Engineer: The starting design is a nanobody against a bacterial ACT domain-containing protein, both numbered sequentially rather than by an antibody scheme.

Target: MPKTTQLTLTLESKPGVLAKISQALAGAGVNITAICAAETAGRGKIRMVVSDPARAKEALTAAKLRCGEEPALMVTLEDRPGALARVAEKLAAAKINIKCAYATTGGMGGSTTVVLSVSNVDKAASVLGV

Starting nanobody: QVQLQESGGGLVQPGGSLRLSCAASGDVSRIFAVGWYRQAPGHQRELVAVKTNGLPAEYTESVKGRFTISRDNARKMVYLQMNSLKPEDTAVYYCNAEIFVARGNILVLKNYWGQGTQVTVSS

In silico complex, binder last:
């Protein structure tokens, strides 16, 4: 079952928070594959997928940053109209809530990788036929 | 390896009908969507119809009401029923399947294509 570990941090929204997180991960040799930093109700919420979640958590703890985990799906789509819409419609038909969706490029090939933070990741994978 | 093979093309007069078939082989257990595309000489390949599992079929505007996509999972077949054919429907028709492949912790949505079948609508 292709699930990915998504790290989450809820922090006070102020200058330098992302820099501190990025520096801690860089010092531990951990790459950020995808990141979404958003503010909700006056607090910053950061979601990210990293190359080494265990090492990332150790580095963040050493920097006195507490992080959680949520399972998520990473889906790589060719850049063509409607692919994400059809995925989202199918999850909605199965009553699976998408809490957050963020995208990055899949490298040099022009595809898009989307991280889907969903209410039930096992059901979501089953519904998509994986 | 997934392979798609179209059949059922040919020459037909305006107003006629054809049924295109697409036989799928290989590991097709994780099909997300199937579809038909077409390409006329000098034009880009365009979507004709797509059927995503669990959703209604979608059609390009110029074929709505005339064409119907359907699927037989037991036989691993995809069909396109084409009625009331017009000269502007003349094209090579391609079967398409979108299939999720797991690679580590990533789901990759891959496209597979058939070789095409010619449809010619002419007096």
């Amino acid at each position: 079952m292709p699930k990915t570990t998504q790290l989450t941090l809820t922090l006070e929204s102020k200058p330098g928070v992302l820099a501190k997180i990025s520096q801690a991960l860089a010092g531990a040799g951990v790459n950020i594959t995808a990141i979404c930093a958003a503010e909700t109700a006056g607090r910053g919420k950061i979601r990210m997928v990293v190359s080494d979640p265990a090492r990332a958590k150790e580095a963040l703890t050493a920097a006195k940053l507490r992080c959680g985990e949520e399972p998520a799906l990473m889906v790589t789509l060719e850049d063509r109209p409607g692919a994400l819409a059809r995925v989202a419609e199918k999850l909605a038909a199965a009553k699976i809530n998408i809490k957050c969706a963020y995208a990055t490029t899949g490298g040099m090939g022009g595809s898009t990788t989307v991280v889907l933070s969903v209410s039930n990741v096992d059901k979501a994978a089953s519904v998509l036929g994986v | 390896q997934v392979q798609l093979q179209e059949s059922g093309g040919g020459l037909v007069q305006p107003g006629g009908s054809l049924r295109l078939s697409c036989a799928a082989s290989g590991d097709v257990s994780r099909i997300f969507a199937v579809g038909w595309y077409r390409q006329a000489p000098g034009h880009q390949r365009e979507l004709v119809a797509v059927k995503t599992n669990g959703l209604p079929a979608e059609y390009t505007e110029s074929v709505k009401g005339r064409f119907t996509i359907s699927r037989d999972n037991a036989r691993k077949m995809v069909y396109l029923q084409m009625n009331s054919l017009k000269p502007e429907d003349t094209a090579v028709y391609y079967c398409n399947a979108e299939i999720f492949v797991a690679r580590g912790n990533i789901l990759v949505l891959k496209n597979y294509w058939g070789q095409g079948t010619q449809v010619t609508v002419s007096s």

How does it sit?

Analyst: The prediction cannot place it reliably on the target. Every structure and outcome here is a model's view of the interface, not a laboratory result.

Engineer: The first design has Leu55Ile in the binder's CDR2, where leucine has no established partner. Would you expect it to help engagement?

Analyst: No, it is predicted to hinder engagement. The placement stays uncertain, so contacts offer no explanation.

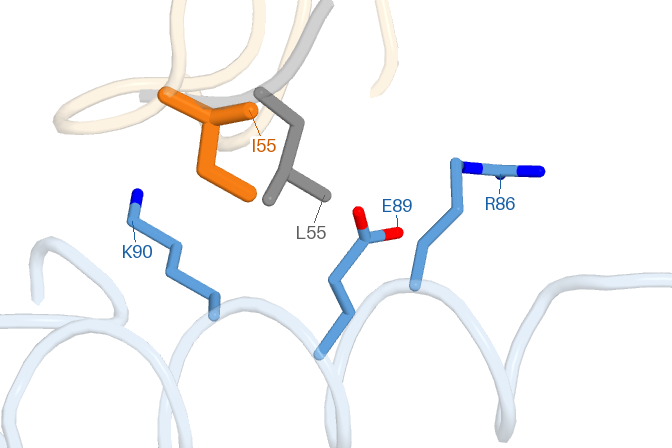
Leu55Ile near target Arg86, Glu89 and Lys90, with the old side chain gray, the new one orange and target residues blue. Each close-up shows one of several predicted models, with close polar atoms joined by dashes; the text counts only contacts that most of the models share.

Engineer: Asn105 in CDR3 also has no known contacts. Is Asn105Met enhancing, neutral or detrimental for affinity?

Analyst: Detrimental, in the prediction. A polar amide gives way to a longer hydrophobic chain, and the binder remains unsettled.

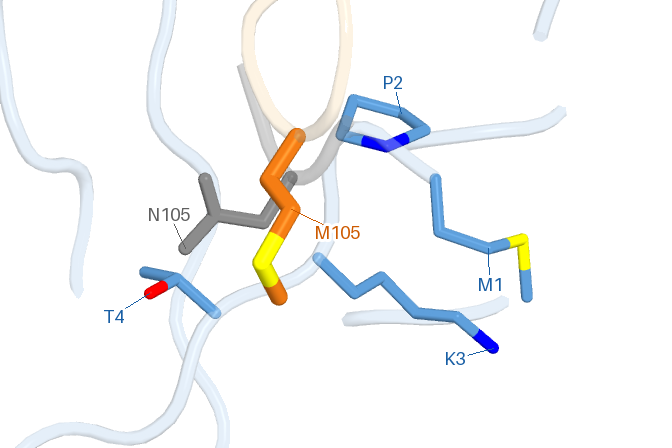
Asn105Met with target Met1, Pro2, Lys3 and Thr4.

Engineer: Leu107Ile changes another CDR3 residue without defined partners. Is it worse at binding than the parent sequence?

Analyst: Yes, it is predicted to be worse. The side chain now branches closer to the backbone, but there is no dependable complex in which to judge that.

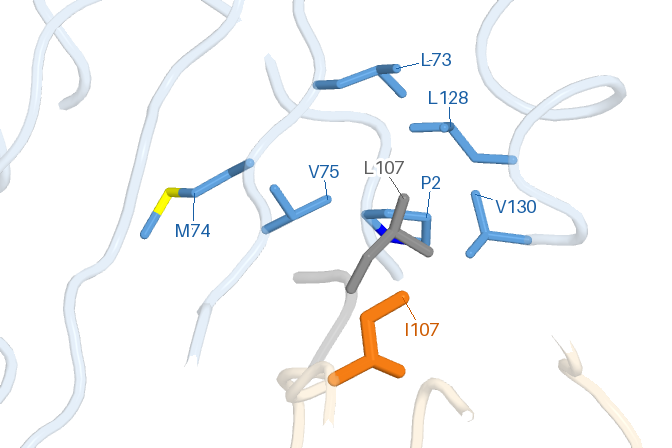
Leu107Ile with target Pro2, Leu73, Met74, Val75, Leu128 and Val130.

Engineer: Would Gly104Asn help, at a CDR3 glycine with no assignable contact?

Analyst: No, predicted engagement seems unaffected. The asparagine finds no lasting partner on the target, and we keep the glycine.

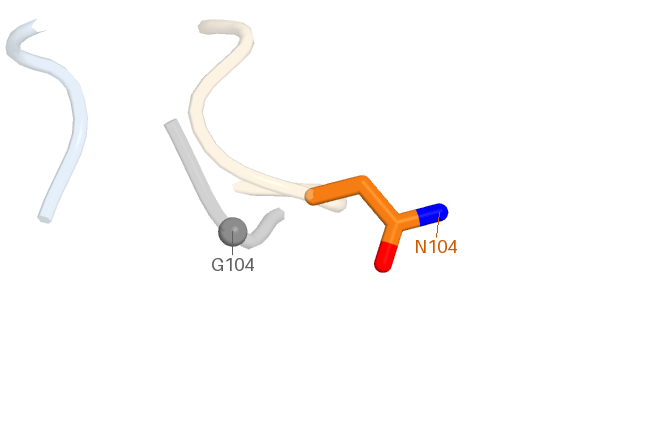
Gly104Asn, with no target residue close enough to draw.

Engineer: How would you classify Phe32Glu in CDR1, where the ring's contacts are unknown?

Analyst: Detrimental to predicted affinity, with the binding mode still unresolved. Trading an aromatic ring for a charge may remove useful hydrophobic surface.

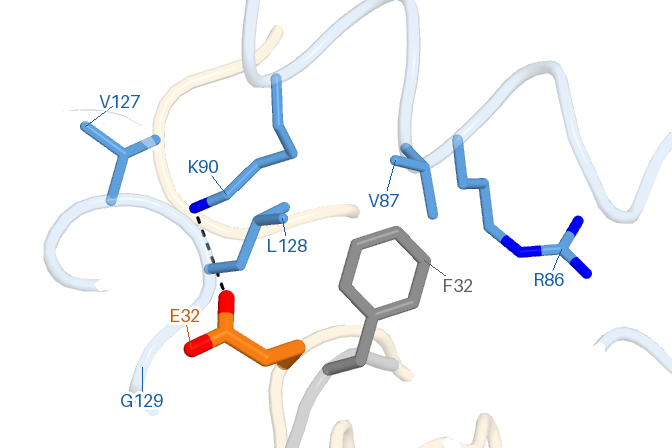
Phe32Glu with target Arg86, Val87, Lys90, Val127, Leu128 and Gly129.

Engineer: Asn96, at the base of CDR3, has no identified partner either. Does Asn96Glu bind worse than the parent sequence?

Analyst: Yes, according to the model. No trustworthy arrangement emerges to show why the added charge is unwelcome.

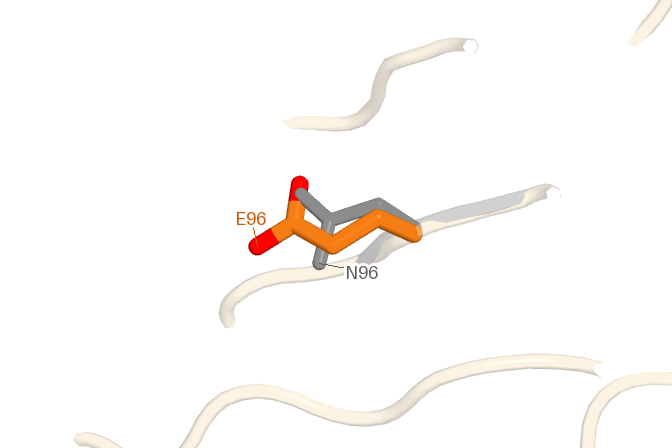
Asn96Glu, with the old binder laid onto the new pose and no target residue close enough to draw.

Engineer: Would you expect Asn105Gly to help, given that this asparagine's contacts are still undefined?

Analyst: No, it should hinder engagement in the model, and docking remains ambiguous. Both methionine and glycine fall short, so asparagine may suit the loop's shape or polarity.

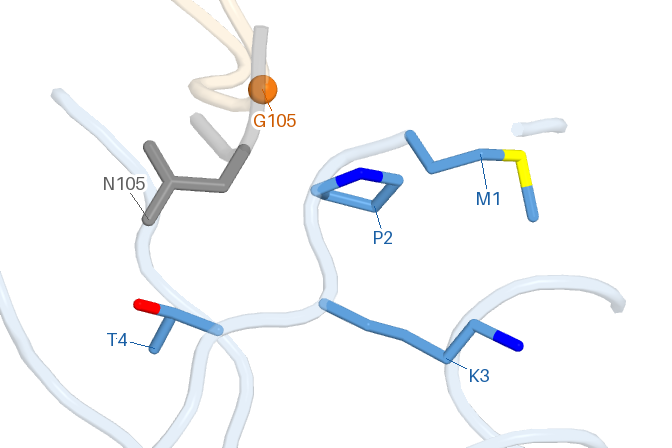
Asn105Gly with target Met1, Pro2, Lys3 and Thr4.

Engineer: Classify Leu109Asn, at a CDR3 leucine with no settled position against the target.

Analyst: Enhancing, by prediction, and the complex now takes a definite form. Asn109 makes a backbone-to-backbone hydrogen bond with target Thr76 and rests against Leu77, along a target strand. Leucine has the same backbone groups, so I infer that the smaller, polar side chain lets the loop lie against that strand more easily. This becomes the parent sequence.

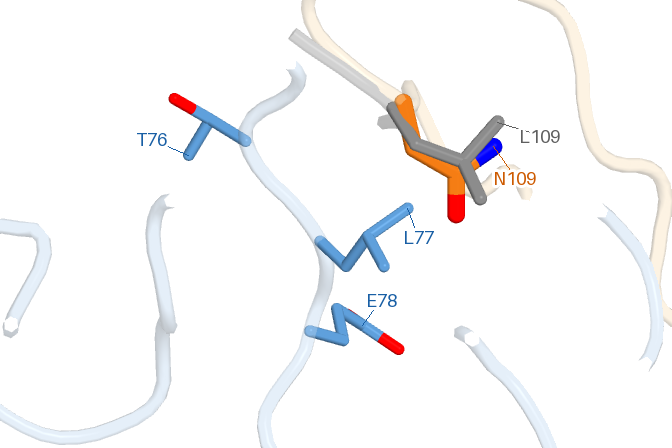
Leu109Asn with target Thr76, Leu77 and Glu78.

Engineer: In that complex, binder Leu55 leans on Glu89 in a target helix. Is Leu55Phe worse at binding?

Analyst: Yes, it is predicted to be far worse, and the defined placement disappears. A broad, rigid ring may not fit against the helix where leucine does.

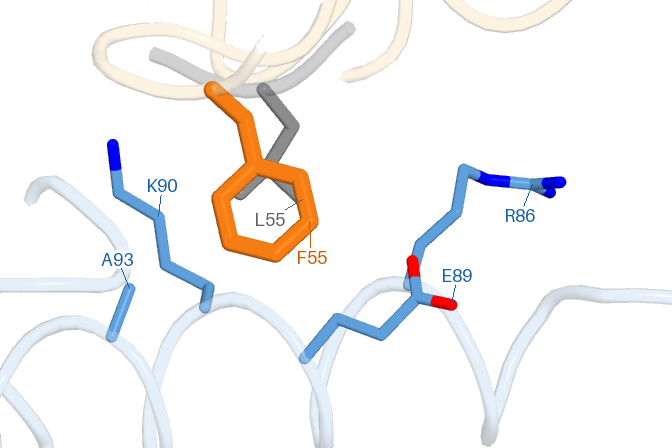
Leu55Phe with target Arg86, Glu89, Lys90 and Ala93.

Engineer: Binder Glu58 in CDR2 lies close to target Glu89, which is also negative. Would Glu58Arg help?

Analyst: Yes, the model says it should. Arg58 forms a salt bridge with Glu89, so the likely reason is that attraction replaces repulsion. Elsewhere, binder Leu55 gains contact with target Lys90, and Asn109 hydrogen bonds to the backbone of target Glu78. The parent sequence now carries Glu58Arg/Leu109Asn.

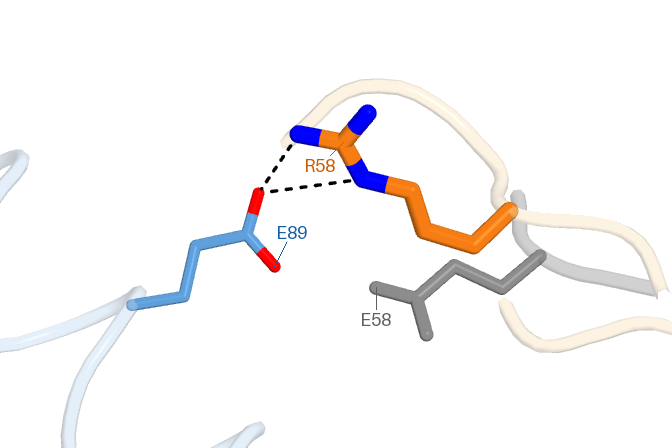
Glu58Arg with target Glu89.

Engineer: With Leu55 touching both target Glu89 and Lys90, how do you classify Leu55His?

Analyst: Strongly detrimental to predicted affinity, and the binder again loses its clear position. Histidine and phenylalanine differ in polarity but share a flat ring, which suggests that shape is the problem.

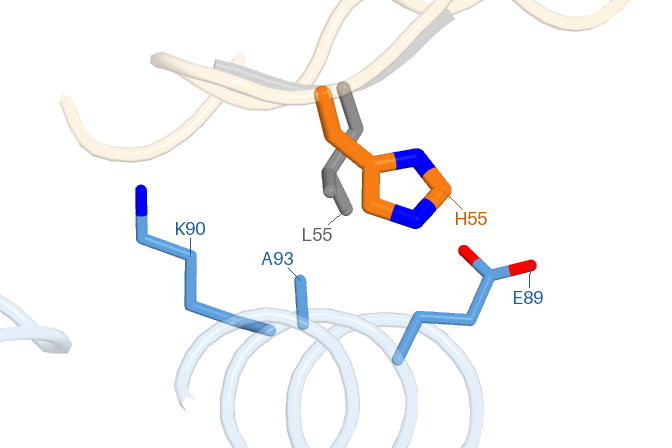
Leu55His with target Glu89, Lys90 and Ala93.

Engineer: Ile106 in CDR3 lies against target Met74 and Val75. Is Ile106Met worse than the parent sequence?

Analyst: No, predicted binding is about equivalent. Methionine keeps the Met74 contact but not Val75. Binder Arg30 also loses its hydrogen bond to the backbone of target Gly129, and Leu107 no longer touches target Ala125. Those contacts may be peripheral, but with no gain, Ile106 stays.

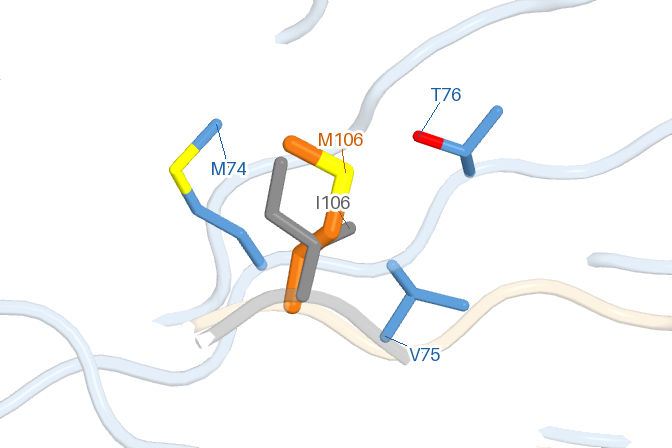
Ile106Met with target Met74, Val75 and Thr76.

Engineer: The parent sequence still has that bond from Arg30, in CDR1, to target Gly129. Would Arg30Thr help?

Analyst: No, computed engagement seems unaffected. The short threonine makes no consistent contact, so the bond probably contributes little, as often happens with a flexible side chain reaching a chain end. We retain Arg30.

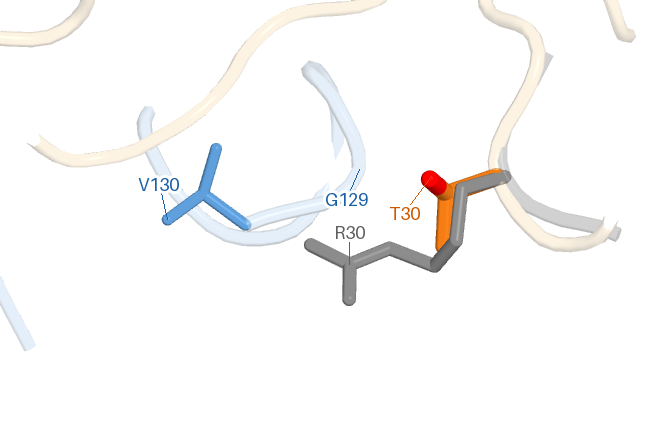
Arg30Thr with target Gly129 and Val130.

Engineer: Binder Phe32 sits against target Arg86, Lys90 and Leu128. Classify Phe32Trp.

Analyst: Detrimental, as modelled, although tryptophan keeps those partners and adds Val87. The larger ring may crowd the helices. With glutamate also disfavored earlier, the position seems to want a hydrophobic group of about phenylalanine's size.

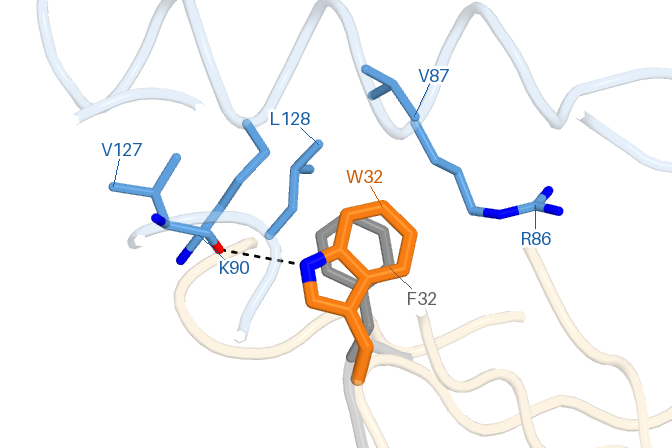
Phe32Trp with target Arg86, Val87, Lys90, Val127 and Leu128.

Engineer: Take Leu55Ile in the current parent sequence, where leucine contacts target Glu89 and Lys90. Is it worse at binding?

Analyst: No, the prediction is about equivalent, and isoleucine touches the same residues. Either aliphatic chain can apparently rest on the carbon stems of these charged side chains. The substitution hurt the starting design, so that tolerance depends on the background. Leu55 stays.

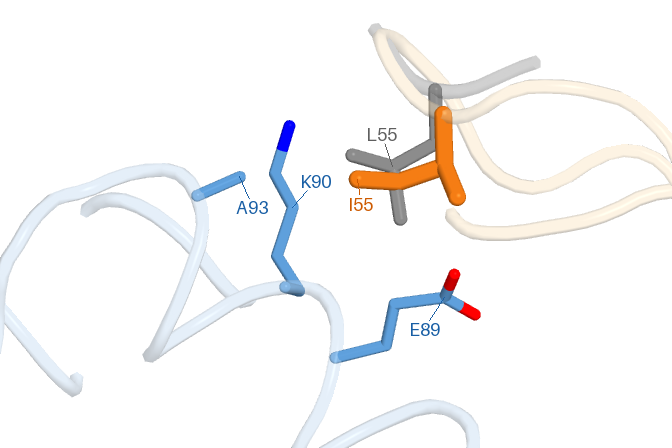
Leu55Ile with target Glu89, Lys90 and Ala93.

Engineer: Binder Leu107 now touches target Pro2, Leu73, Val75, Ala125, Leu128 and Val130, and its backbone hydrogen bonds with those of Met74 and Thr76. Would you expect Leu107Ile to help here?

Analyst: Yes, it is predicted to help. Isoleucine keeps the backbone bonds and the contacts with Pro2, Leu73, Val75 and Val130, while giving up Ala125 and Leu128. Beta-branched residues favor extended backbones, so it may steady the pairing with the target strand. That could only pay once the loop is seated, which would fit its poorer showing in the starting design. It joins the parent sequence.

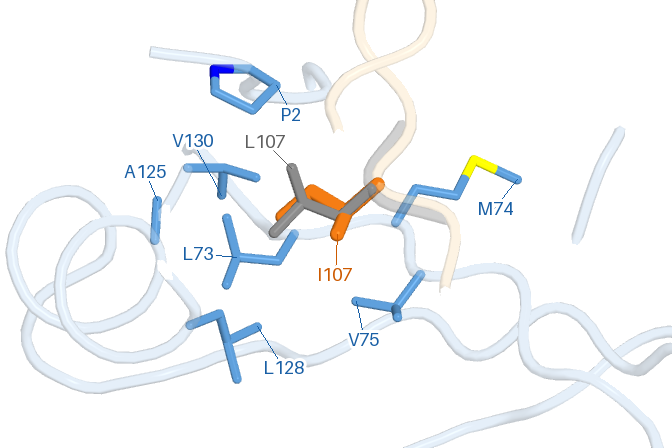
Leu107Ile with target Pro2, Leu73, Met74, Val75, Ala125, Leu128 and Val130.

Engineer: Binder Ala33 in CDR1 only grazes target Arg86. Is Ala33Asp enhancing, neutral or detrimental?

Analyst: Detrimental, in the prediction. Yet Asp33 forms a salt bridge with Arg86, binder Val50 gains contact with that arginine, and Ile107 reaches target Leu128. These contacts do not explain the decline. Perhaps stripping water from the aspartate costs more than the bridge returns. Ala33 stays.

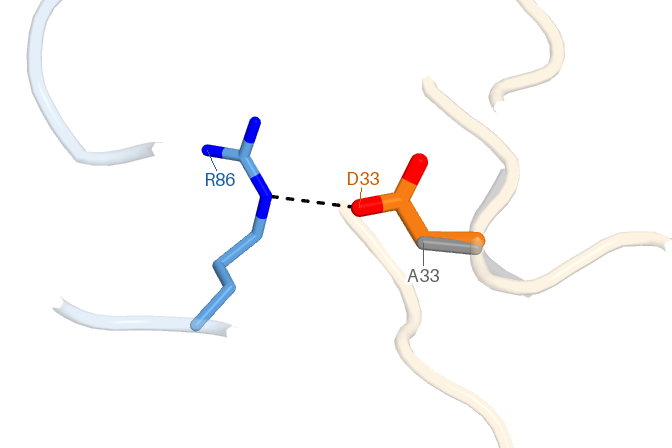
Ala33Asp with target Arg86.

Engineer: Which design comes out best overall?

Analyst: The one with Glu58Arg/Leu107Ile/Leu109Asn. It is predicted to bind far better than the start, though confidence in its interface is only moderate.

Its sequence is: QVQLQESGGGLVQPGGSLRLSCAASGDVSRIFAVGWYRQAPGHQRELVAVKTNGLPARYTESVKGRFTISRDNARKMVYLQMNSLKPEDTAVYYCNAEIFVARGNIIVNKNYWGQGTQVTVSS

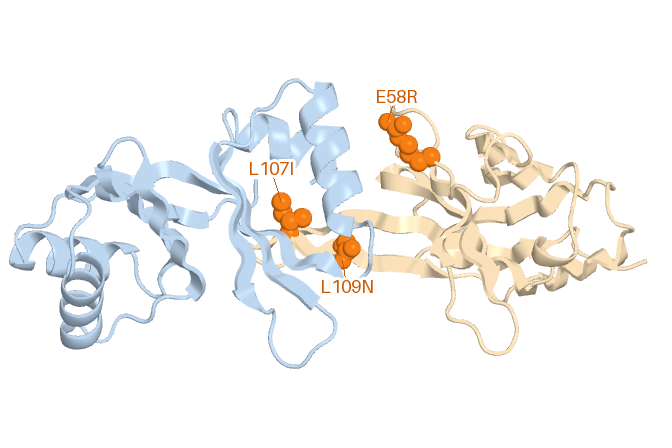
The whole final complex, with the target pale blue, the binder pale orange and the side chains that differ from the start as orange spheres.

Engineer: So what does this target want from a binder?

Analyst: The predictions favor a CDR3 that pairs with the target strand around Met74 to Glu78. That calls for a hydrophobic, beta-branched residue at binder position 107 once the loop is seated, and a small polar one such as asparagine at 109. Against the target helix, they favor phenylalanine at 32, an aliphatic chain at 55, and a positive charge at 58 facing target Glu89.

Other modelled contacts are untested by substitution. Binder Phe100 covers target Val75, Leu77, Val87 and Leu128, and binder Glu98 forms a salt bridge with Arg86. Binder Tyr37, Asn53 and Asn111 hydrogen bond with target Arg80, Lys90 and Glu78, respectively.

The predictions argue against rings at binder position 55, tryptophan at 32, and acidic residues at 32, 33, 58 or 96. They also favor keeping Asn105, which hydrogen bonds with target Thr4 in the final model, although the evidence at 96 and 105 comes from designs of uncertain placement. Positions 30, 104 and 106 tolerate the substitutions tried. Above all, the predictions favor fit over added contacts: a larger ring or a new salt bridge can touch more of this target and still make a poorer design.